The target is LALA0S01e03356g1_1, from Lachancea.

Target sequence: MVKTVQRTIENPLGSPIHVLLAQPESDVNTSKSPISMVISTAANPANQSLLCYVYAVPTSTDVLSTVLTDTTDDTVRETAVRISKLCAKKSGKPFYLTIASDGGPNKMNVDQLLLCKECVSLIDKE

Starting minibinder sequence: QRTRREILDRAERILRLFEGMGEAELFASTLYNIFRNNAERFSLRALEAFADTLQDLLEMARSN

Predicted structure:
Amino acid sequence: MVKTVQRTIENPLGSPIHVLLAQPESDVNTSKSPISMVISTAANPANQSLLCYVYAVPTSTDVLSTVLTDTTDDTVRETAVRISKLCAKKSGKPFYLTIASDGGPNKMNVDQLLLCKECVSLIDKE
Amino acid sequence: QRTRREILDRAERILRLFEGMGEAELFASTLYNIFRNNAERFSLRALEAFADTLQDLLEMARSN
């Protein structure tokens, strides 16, 4: 069974940030069930531009990540990797992060610390 | 070798199986639209990972 969550984060620096999450909802704690999160500033879900796509997987000693689709914005990439690693660590599960926008460059100005805390708060602990 | 179109066609078929699953369907369609609209920016490997993620999500939504 999958648990879905939607949250809108008020963003004083720009457009509201929409977070969508799908994670396993179960007493069965499997390390192979993936979690998928979308972070978006797009008001219209039908017409979103990709900014970044990241995969993270926890190991016994570390969290490994890879950027599956990169961005020229170092800040977006760095934030995506940080969120992905923290969420993979907290859940003990593989984690996919998709960051999208409505295509406007000013609509991704966000407090990185706030975004990271909000995203991690949605993840069920291992 | 599977093409981008073939991978997205598979993903669309998976998406249709979410029909009637409420918020799981909404999540899956949102993710699919992002990938479809940006397919040229993904490697074939990344698109396959996306389709596999949709399949895994479907199996979790259907299970017990």
């Amino acid at each position: 069974m999958v648990k879905t969550v939607q949250r809108t984060i008020e963003n004083p620096l720009g457009s509201p940030i929409h977070v969508l999450l799908a994670q396993p909802e179960s007493d069965v704690n499997t390390s192979k069930s993936p979690i998928s999160m979308v972070i978006s500033t797009a008001a219209n879900p039908a017409n979103q531009s990709l900014l970044c796509y990241v995969y993270a997987v926890p190991t016994s000693t570390d969290v490994l990540s890879t950027v599956l689709t990169d961005t020229t914005d170092d800040t977006v990439r760095e934030t995506a990797v940080r969120i992905s690693k923290l969420c993979a660590k907290k859940s003990g599960k593989p984690f996919y992060l998709t960051i999208a926008s409505d295509g406007g460059p000013n609509k991704m100005n966000v407090d990185q610390l706030l975004l990271c805390k909000e995203c991690v708060s949605l993840i069920d602990k291992e | 070798q599977r093409t981008r179109r073939e991978i997205l066609d598979r993903a669309e078929r998976i998406l249709r199986l979410f029909e009637g699953m409420g918020e799981a369907e909404l999540f899956a369609s949102t993710l699919y639209n992002i990938f479809r609209n940006n397919a040229e920016r993904f490697s074939l490997r990344a698109l396959e990972a996306f389709a596999d993620t949709l399949q895994d999500l479907l199996e979790m939504a259907r299970s017990n």

However plausible they seem, all structures and binding effects here are computed, not measured.

## Mutant 1: F42L

Q: F42L: keep or toss, binding-wise?

A: Keep; predicted binding improves greatly, and this mutant becomes the current lead. In a binder loop, Phe42 rests against the target's Leu50, Tyr53 and Thr69. Leucine gives up Tyr53, but binder Phe35 gains target Leu50 and Thr98, and binder Arg45 reaches target Leu68. Removing the bulky ring may let its neighbours settle closer.

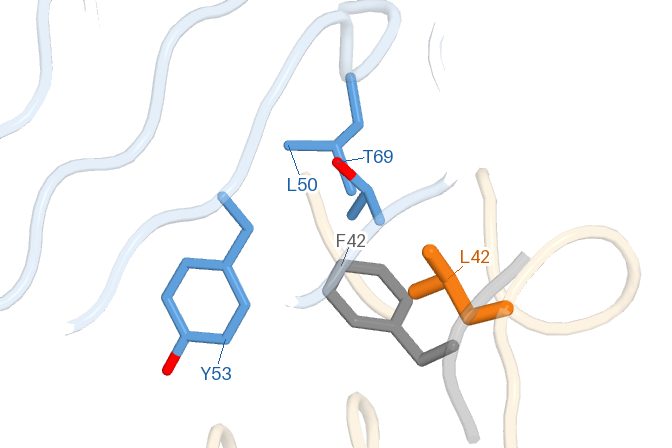
F42L, with the old side chain in gray, the new one in orange, and target Leu50, Tyr53 and Thr69 in blue. These views use one predicted model apiece and draw its polar contacts as dashes; only those that persist from model to model count as bonds in the text.

## Mutant 2: E19R

Q: Does E19R leave binding intact?

A: Yes, predicted binding is essentially untouched, and the current lead stands. Neither glutamate nor arginine at this binder loop position makes lasting contact with the target, which probably explains why reversing the charge matters so little.

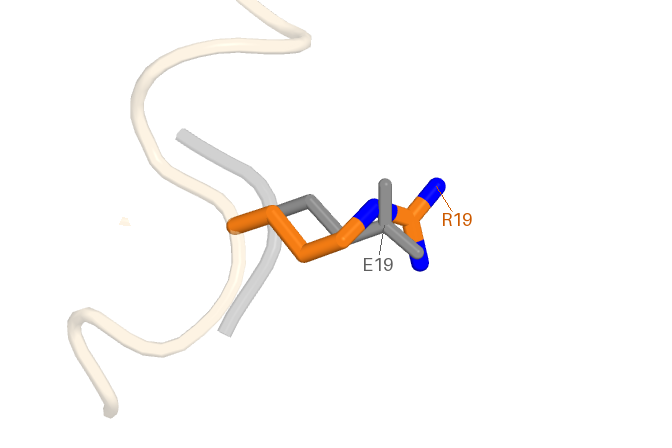
E19R, with no target residue near enough to draw.

## Mutant 3: F27M

Q: Would the F27M mutant bind less well than the current lead?

A: No, about as well in the prediction, though it is not adopted. Phe27, on the binder's second helix, covers the target's strand residues Leu20, Leu21, Ala22, Ser36 and Val38. Methionine, also large and hydrophobic, covers the same patch. Elsewhere, binder Leu26 and Thr30 gain target Leu20, while binder Arg45 loses target Leu68.

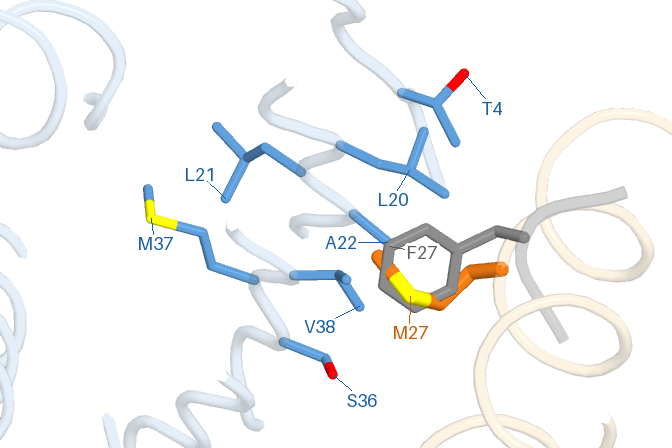
F27M among target residues including Leu20, Leu21, Ala22, Ser36 and Val38.

## Mutant 4: F27T

Q: Would the binder bind better or worse after F27T?

A: Far worse, according to the prediction, so Phe27 stays. Threonine reaches target Leu20 and Ala22 but loses Leu21, Ser36 and Val38. Binder Thr30 and Leu31 pick up target Leu20 and Val38, respectively, without making up the difference. Since methionine is tolerated, the patch seems to need hydrophobic reach more than an aromatic ring.

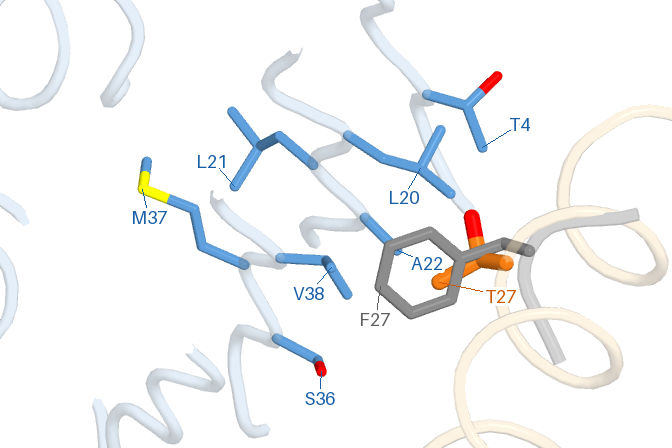
F27T facing the target patch that includes Leu20, Ala22, Ser36 and Val38.

## Mutant 5: L42T

Q: Does the L42T mutant bind the target more tightly than the current lead?

A: Yes, it is predicted to bind much more tightly, and Thr42 is carried forward. Leucine sits against target Leu50 and Thr69, whereas threonine only grazes them. Target Tyr53 gains contact with binder Ala46 and loses a hydrogen bond to binder Thr53. From phenylalanine to leucine to threonine, less bulk in this loop appears to let the surrounding helices fit better.

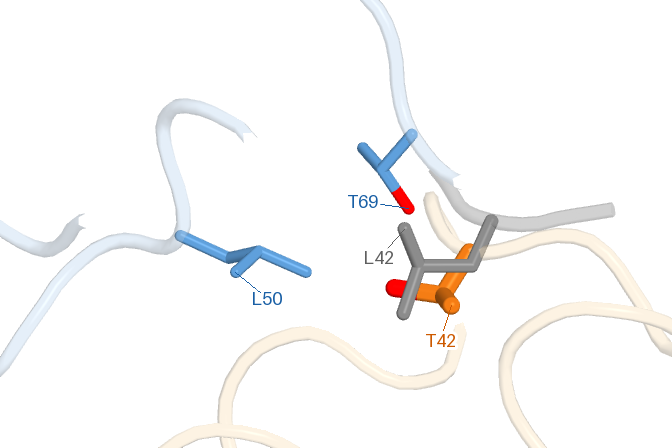
L42T beside target Leu50 and Thr69.

## Mutant 6: R41I

Q: R41I: keep or toss, as far as binding goes?

A: Either; predicted binding is about the same, so Arg41 remains. In the current lead, this loop arginine only brushes target Ser49 and Leu50, and isoleucine just skims Leu50. Binder Ile34 also loses target Ala100, at no evident cost.

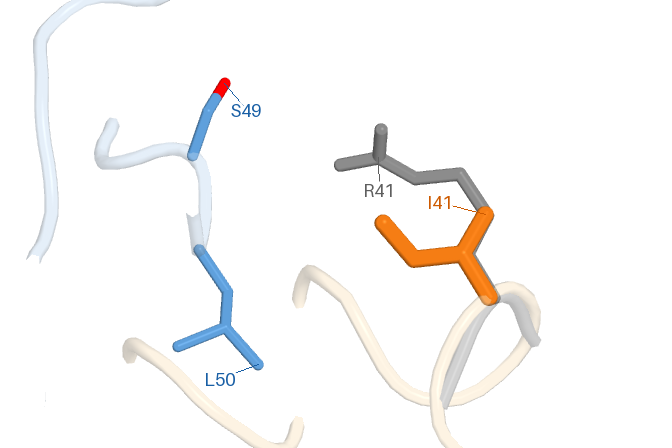
R41I near target Ser49 and Leu50.

## Mutant 7: R41F

Q: Does R41F leave binding intact?

A: Yes, computed binding hardly moves, and the current lead is unchanged. Arginine's faint contacts with target Ser49 and Leu50 disappear, and phenylalanine finds no steady partner. Position 41 seems to contribute little here, whether charged, branched or aromatic.

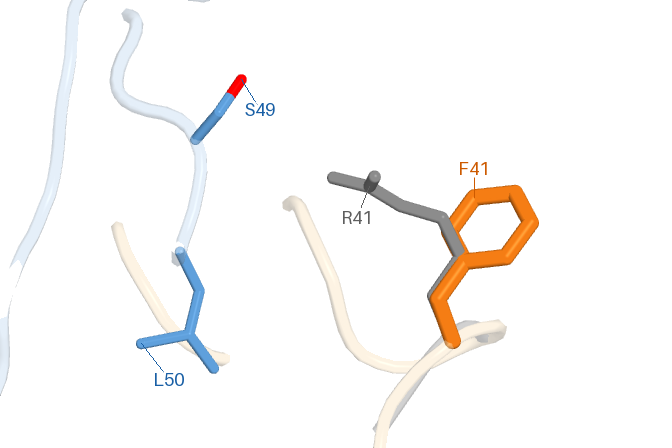
R41F with target Ser49 and Leu50.

## Mutant 8: I34Y

Q: Would the I34Y mutant bind less well than the current lead?

A: Yes, it is expected to bind far less well, and Ile34 stays. From the second helix, isoleucine nestles against target Gln48, Leu50, Thr98 and Ala100. Tyrosine trades Leu50 and Thr98 for the target's Val38 and Pro45 and a hydrogen bond to its Ser40. Among other shifts, binder Phe35 loses target Thr98, and binder Asn37 loses its hydrogen bond to the backbone of target Ala46. The larger ring probably unseats the helix, a cost that new hydrogen bonds do not repay.

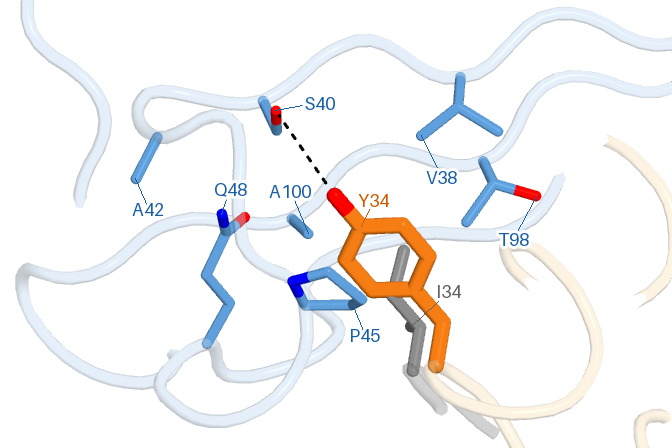
I34Y among target residues including Val38, Ser40, Pro45, Gln48, Thr98 and Ala100.

## Mutant 9: E23D

Q: Would binding be better or worse after E23D?

A: Neither; it is predicted to be similar, and Glu23 is retained. This second-helix glutamate hydrogen-bonds to target Thr4, which the shorter aspartate scarcely reaches. That bond appears to be worth little, as is common where water can substitute.

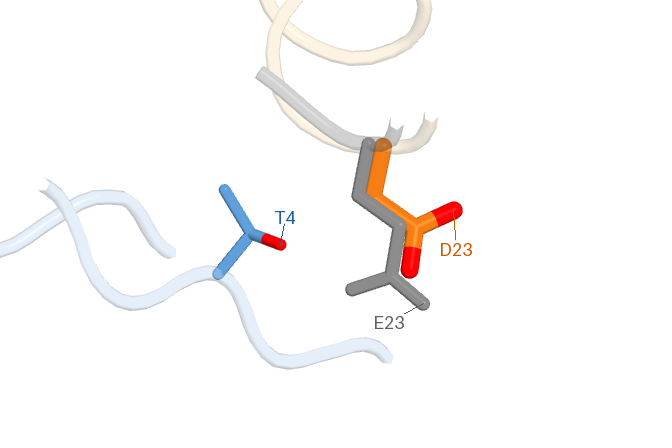
E23D next to target Thr4.

## Mutant 10: N38L

Q: Does the N38L mutant bind more tightly than the current lead?

A: No; modelled binding is weaker, and the mutation is dropped. Asn38, on the binder's second helix, hydrogen-bonds to the backbone of target Gln48 and Leu50 and lies against Ser49 and Leu50. Leucine is similar in size but lacks the amide, and keeps only the packing against Leu50. The lost bonds probably explain the decline, even though binder Ile34 and Asn37 form new ones to that stretch of backbone.

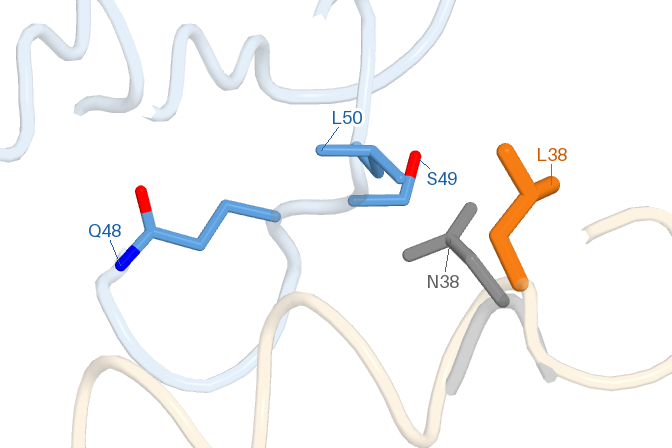
N38L alongside target Gln48, Ser49 and Leu50.

## Mutant 11: N64V

Q: N64V: keep or toss, binding-wise?

A: Either; binding is computed to be much the same, so Asn64 stays. This last residue of the binder leans on target Met1, which valine hardly meets. Chain ends are often mobile, so their contact may be cheap to lose.

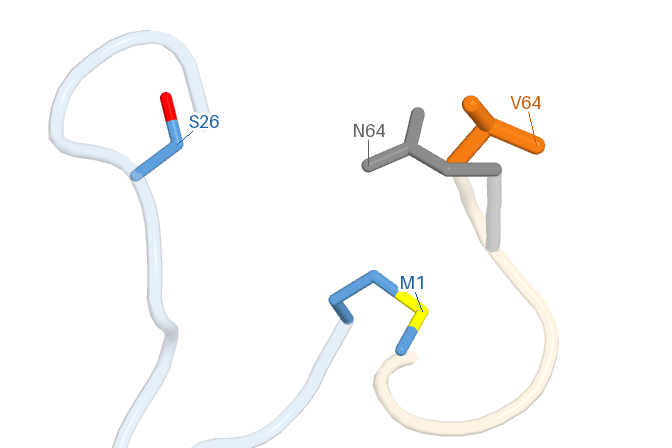
N64V near target Met1 and Ser26.

## Mutant 12: F35L

Q: Does F35L leave binding intact?

A: No, it severely impairs predicted binding and is discarded. Phe35, on the binder's second helix, spans target Leu50, Tyr53 and Thr98. Leucine holds none of them, and the hydrogen bond from the backbone of binder Phe50 to target Tyr53 also goes. Being hydrophobic is apparently not enough here: the site seems to need the ring's length and broad face.

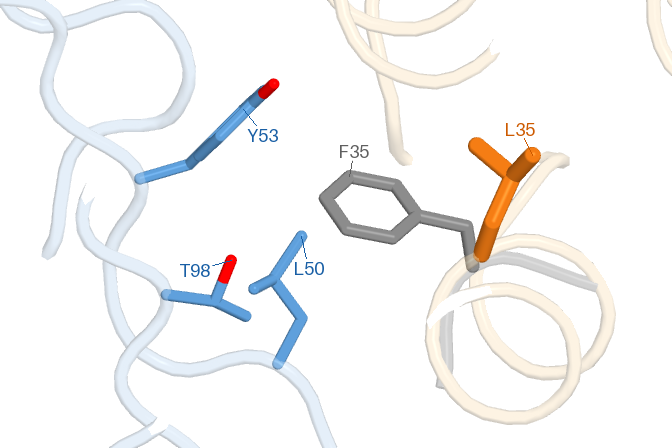
F35L opposite target Leu50, Tyr53 and Thr98.

## Mutant 13: A61Y

Q: Would the A61Y mutant bind less well than the current lead?

A: Yes, much less well by prediction, so Ala61 remains. On the binder's third helix, alanine lightly touches target Met1 and Val2, while tyrosine presses against Val2. These contacts do not explain so large a loss, though the ring might crowd the start of the target chain.

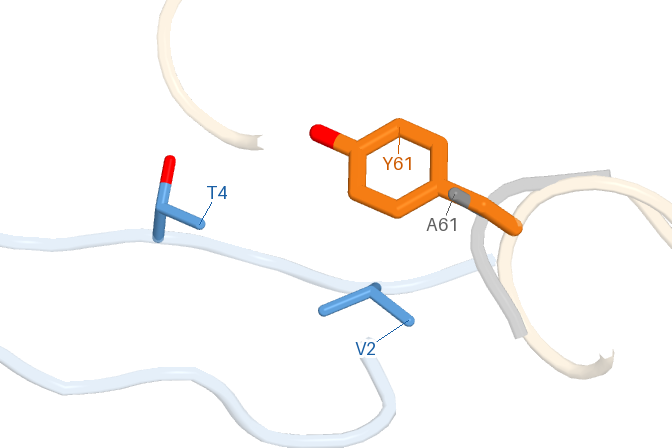
A61Y beside target Val2 and Thr4.

## Mutant 14: T30S

Q: Would the binder hold on better or worse after T30S?

A: Neither; similar binding is expected, and the current lead stands. Thr30, on its second helix, sits at the fringe of target Leu20 and Gln48. Serine keeps only a glancing contact with Leu20, suggesting that threonine's methyl group does little work.

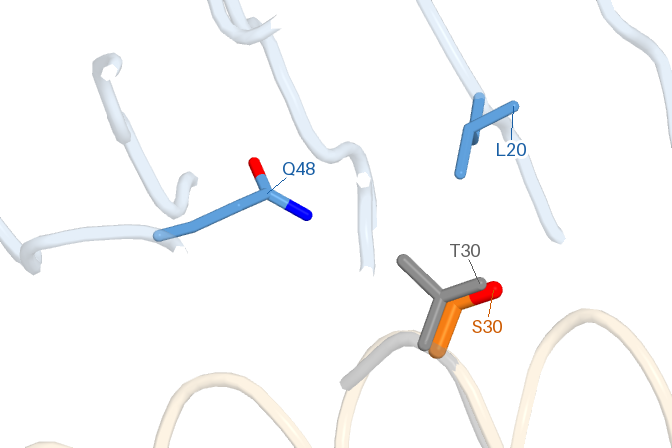
T30S with target Leu20 and Gln48.

## Mutant 15: A46V

Q: Does the A46V mutant bind the target more tightly than the current lead?

A: No; predicted binding is far weaker, and alanine stays. The binder's Ala46, on the third helix, fits against target Tyr53 and Leu68. Valine touches both too, but the backbone of binder Phe50 loses its hydrogen bond to target Tyr53. Valine's branching may wedge the surfaces apart, and it also suits a helix less well.

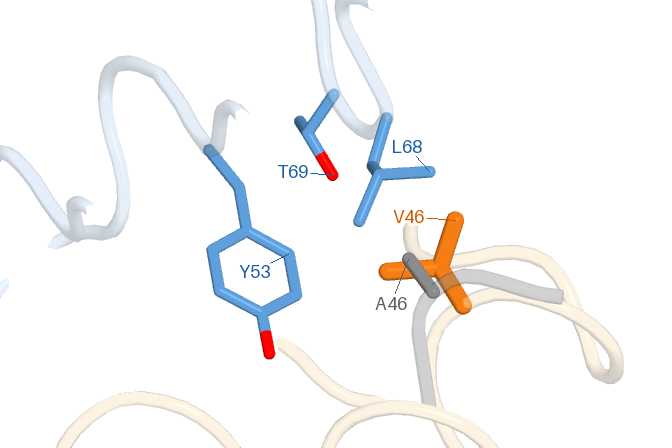
A46V against target Tyr53, Leu68 and Thr69.

## Mutant 16: T53Q

Q: T53Q: keep or toss, as far as binding goes?

A: Keep; predicted binding improves, and Gln53 joins Thr42 in the current lead. From the third helix, binder Thr53 scarcely reaches target Ser36, Tyr53 and Tyr96. The longer glutamine hydrogen-bonds to Ser36 and Tyr53 and rests on Tyr96, so its amide probably bridges a gap to the target's hydroxyl groups. Binder Arg45 also gains a hydrogen bond to target Thr66, and binder Ala49 meets target Leu68, while binder Ile34 and Ala46 lose target Ala100 and Tyr53, respectively.

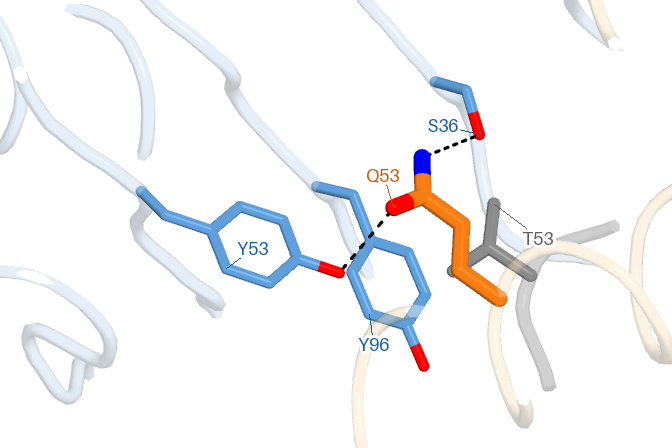
T53Q among target Ser36, Tyr53 and Tyr96.

## Mutant 17: A24E

Q: Does A24E leave binding intact?

A: Yes, modelled binding is essentially unchanged, and the mutation is not carried forward. Ala24, on the binder's second helix, grazes target Thr4, whereas glutamate lies against target Val2. There seems to be room for a longer, charged side chain, but no reward for it.

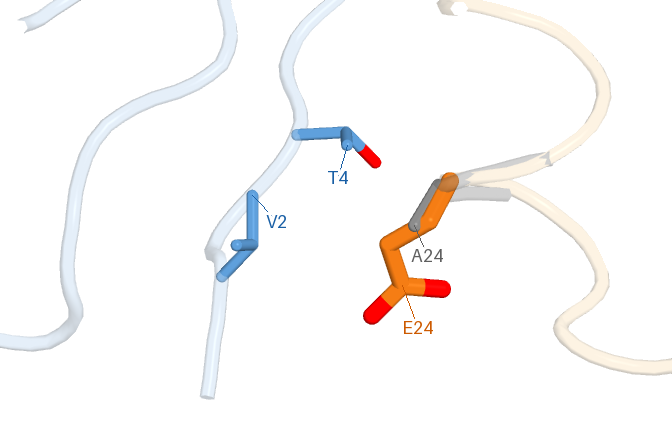
A24E near target Val2 and Thr4.

## Mutant 18: F50V

Q: Would the F50V mutant bind less well than the current lead?

A: No, it is predicted to bind about as well, and Phe50 stays. At this third-helix position, both residues touch target Tyr53 and hydrogen-bond to it through their backbone, which may be why the ring is dispensable. Some contacts shift along the second helix, where binder Ile34 exchanges target Gln48 for Pro45.

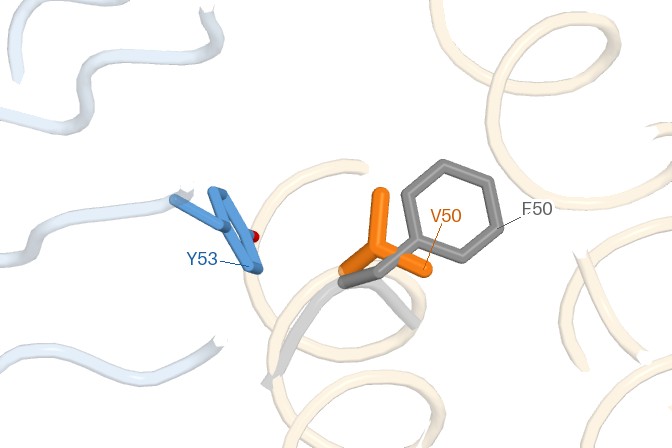
F50V next to target Tyr53.

## What this target wants

The best design overall is mutant 16, which carries F42T+T53Q relative to the start. It is predicted to bind far better than the starting design, and its interface is modelled with confidence.

Final sequence: QRTRREILDRAERILRLFEGMGEAELFASTLYNIFRNNAERTSLRALEAFADQLQDLLEMARSN

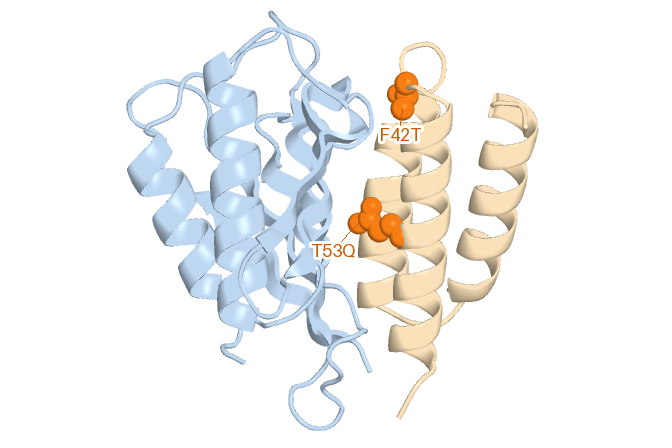
The whole final complex, with the target in pale blue, the binder in pale orange, and the side chains changed by F42T+T53Q as orange spheres.

The predictions favor a second helix that lays well-fitted hydrophobic side chains across the target's strands. Binder position 27 needs a long one, phenylalanine or methionine, for the patch around target Leu20 and Val38. Binder Ile34 and Phe35 suit the surface around target Leu50 and Thr98. Threonine at 27, tyrosine at 34 and leucine at 35 all carry large predicted costs.

Amides are favored where they reach polar partners: binder Asn38 for the backbone of target Gln48 and Leu50, and binder Gln53 for target Ser36 and Tyr53. Leucine at 38 and the shorter threonine at 53 both fare worse.

Elsewhere in the binder, the predictions favor small residues, with threonine at 42 and alanine at 46 and 61. Positions 19, 23, 24, 30, 41, 50 and 64 tolerate the substitutions tried but gain nothing from them. The main things to avoid are losing reach at 27 or 35, removing the amide at 38, and adding bulk at 34, 42, 46 or 61.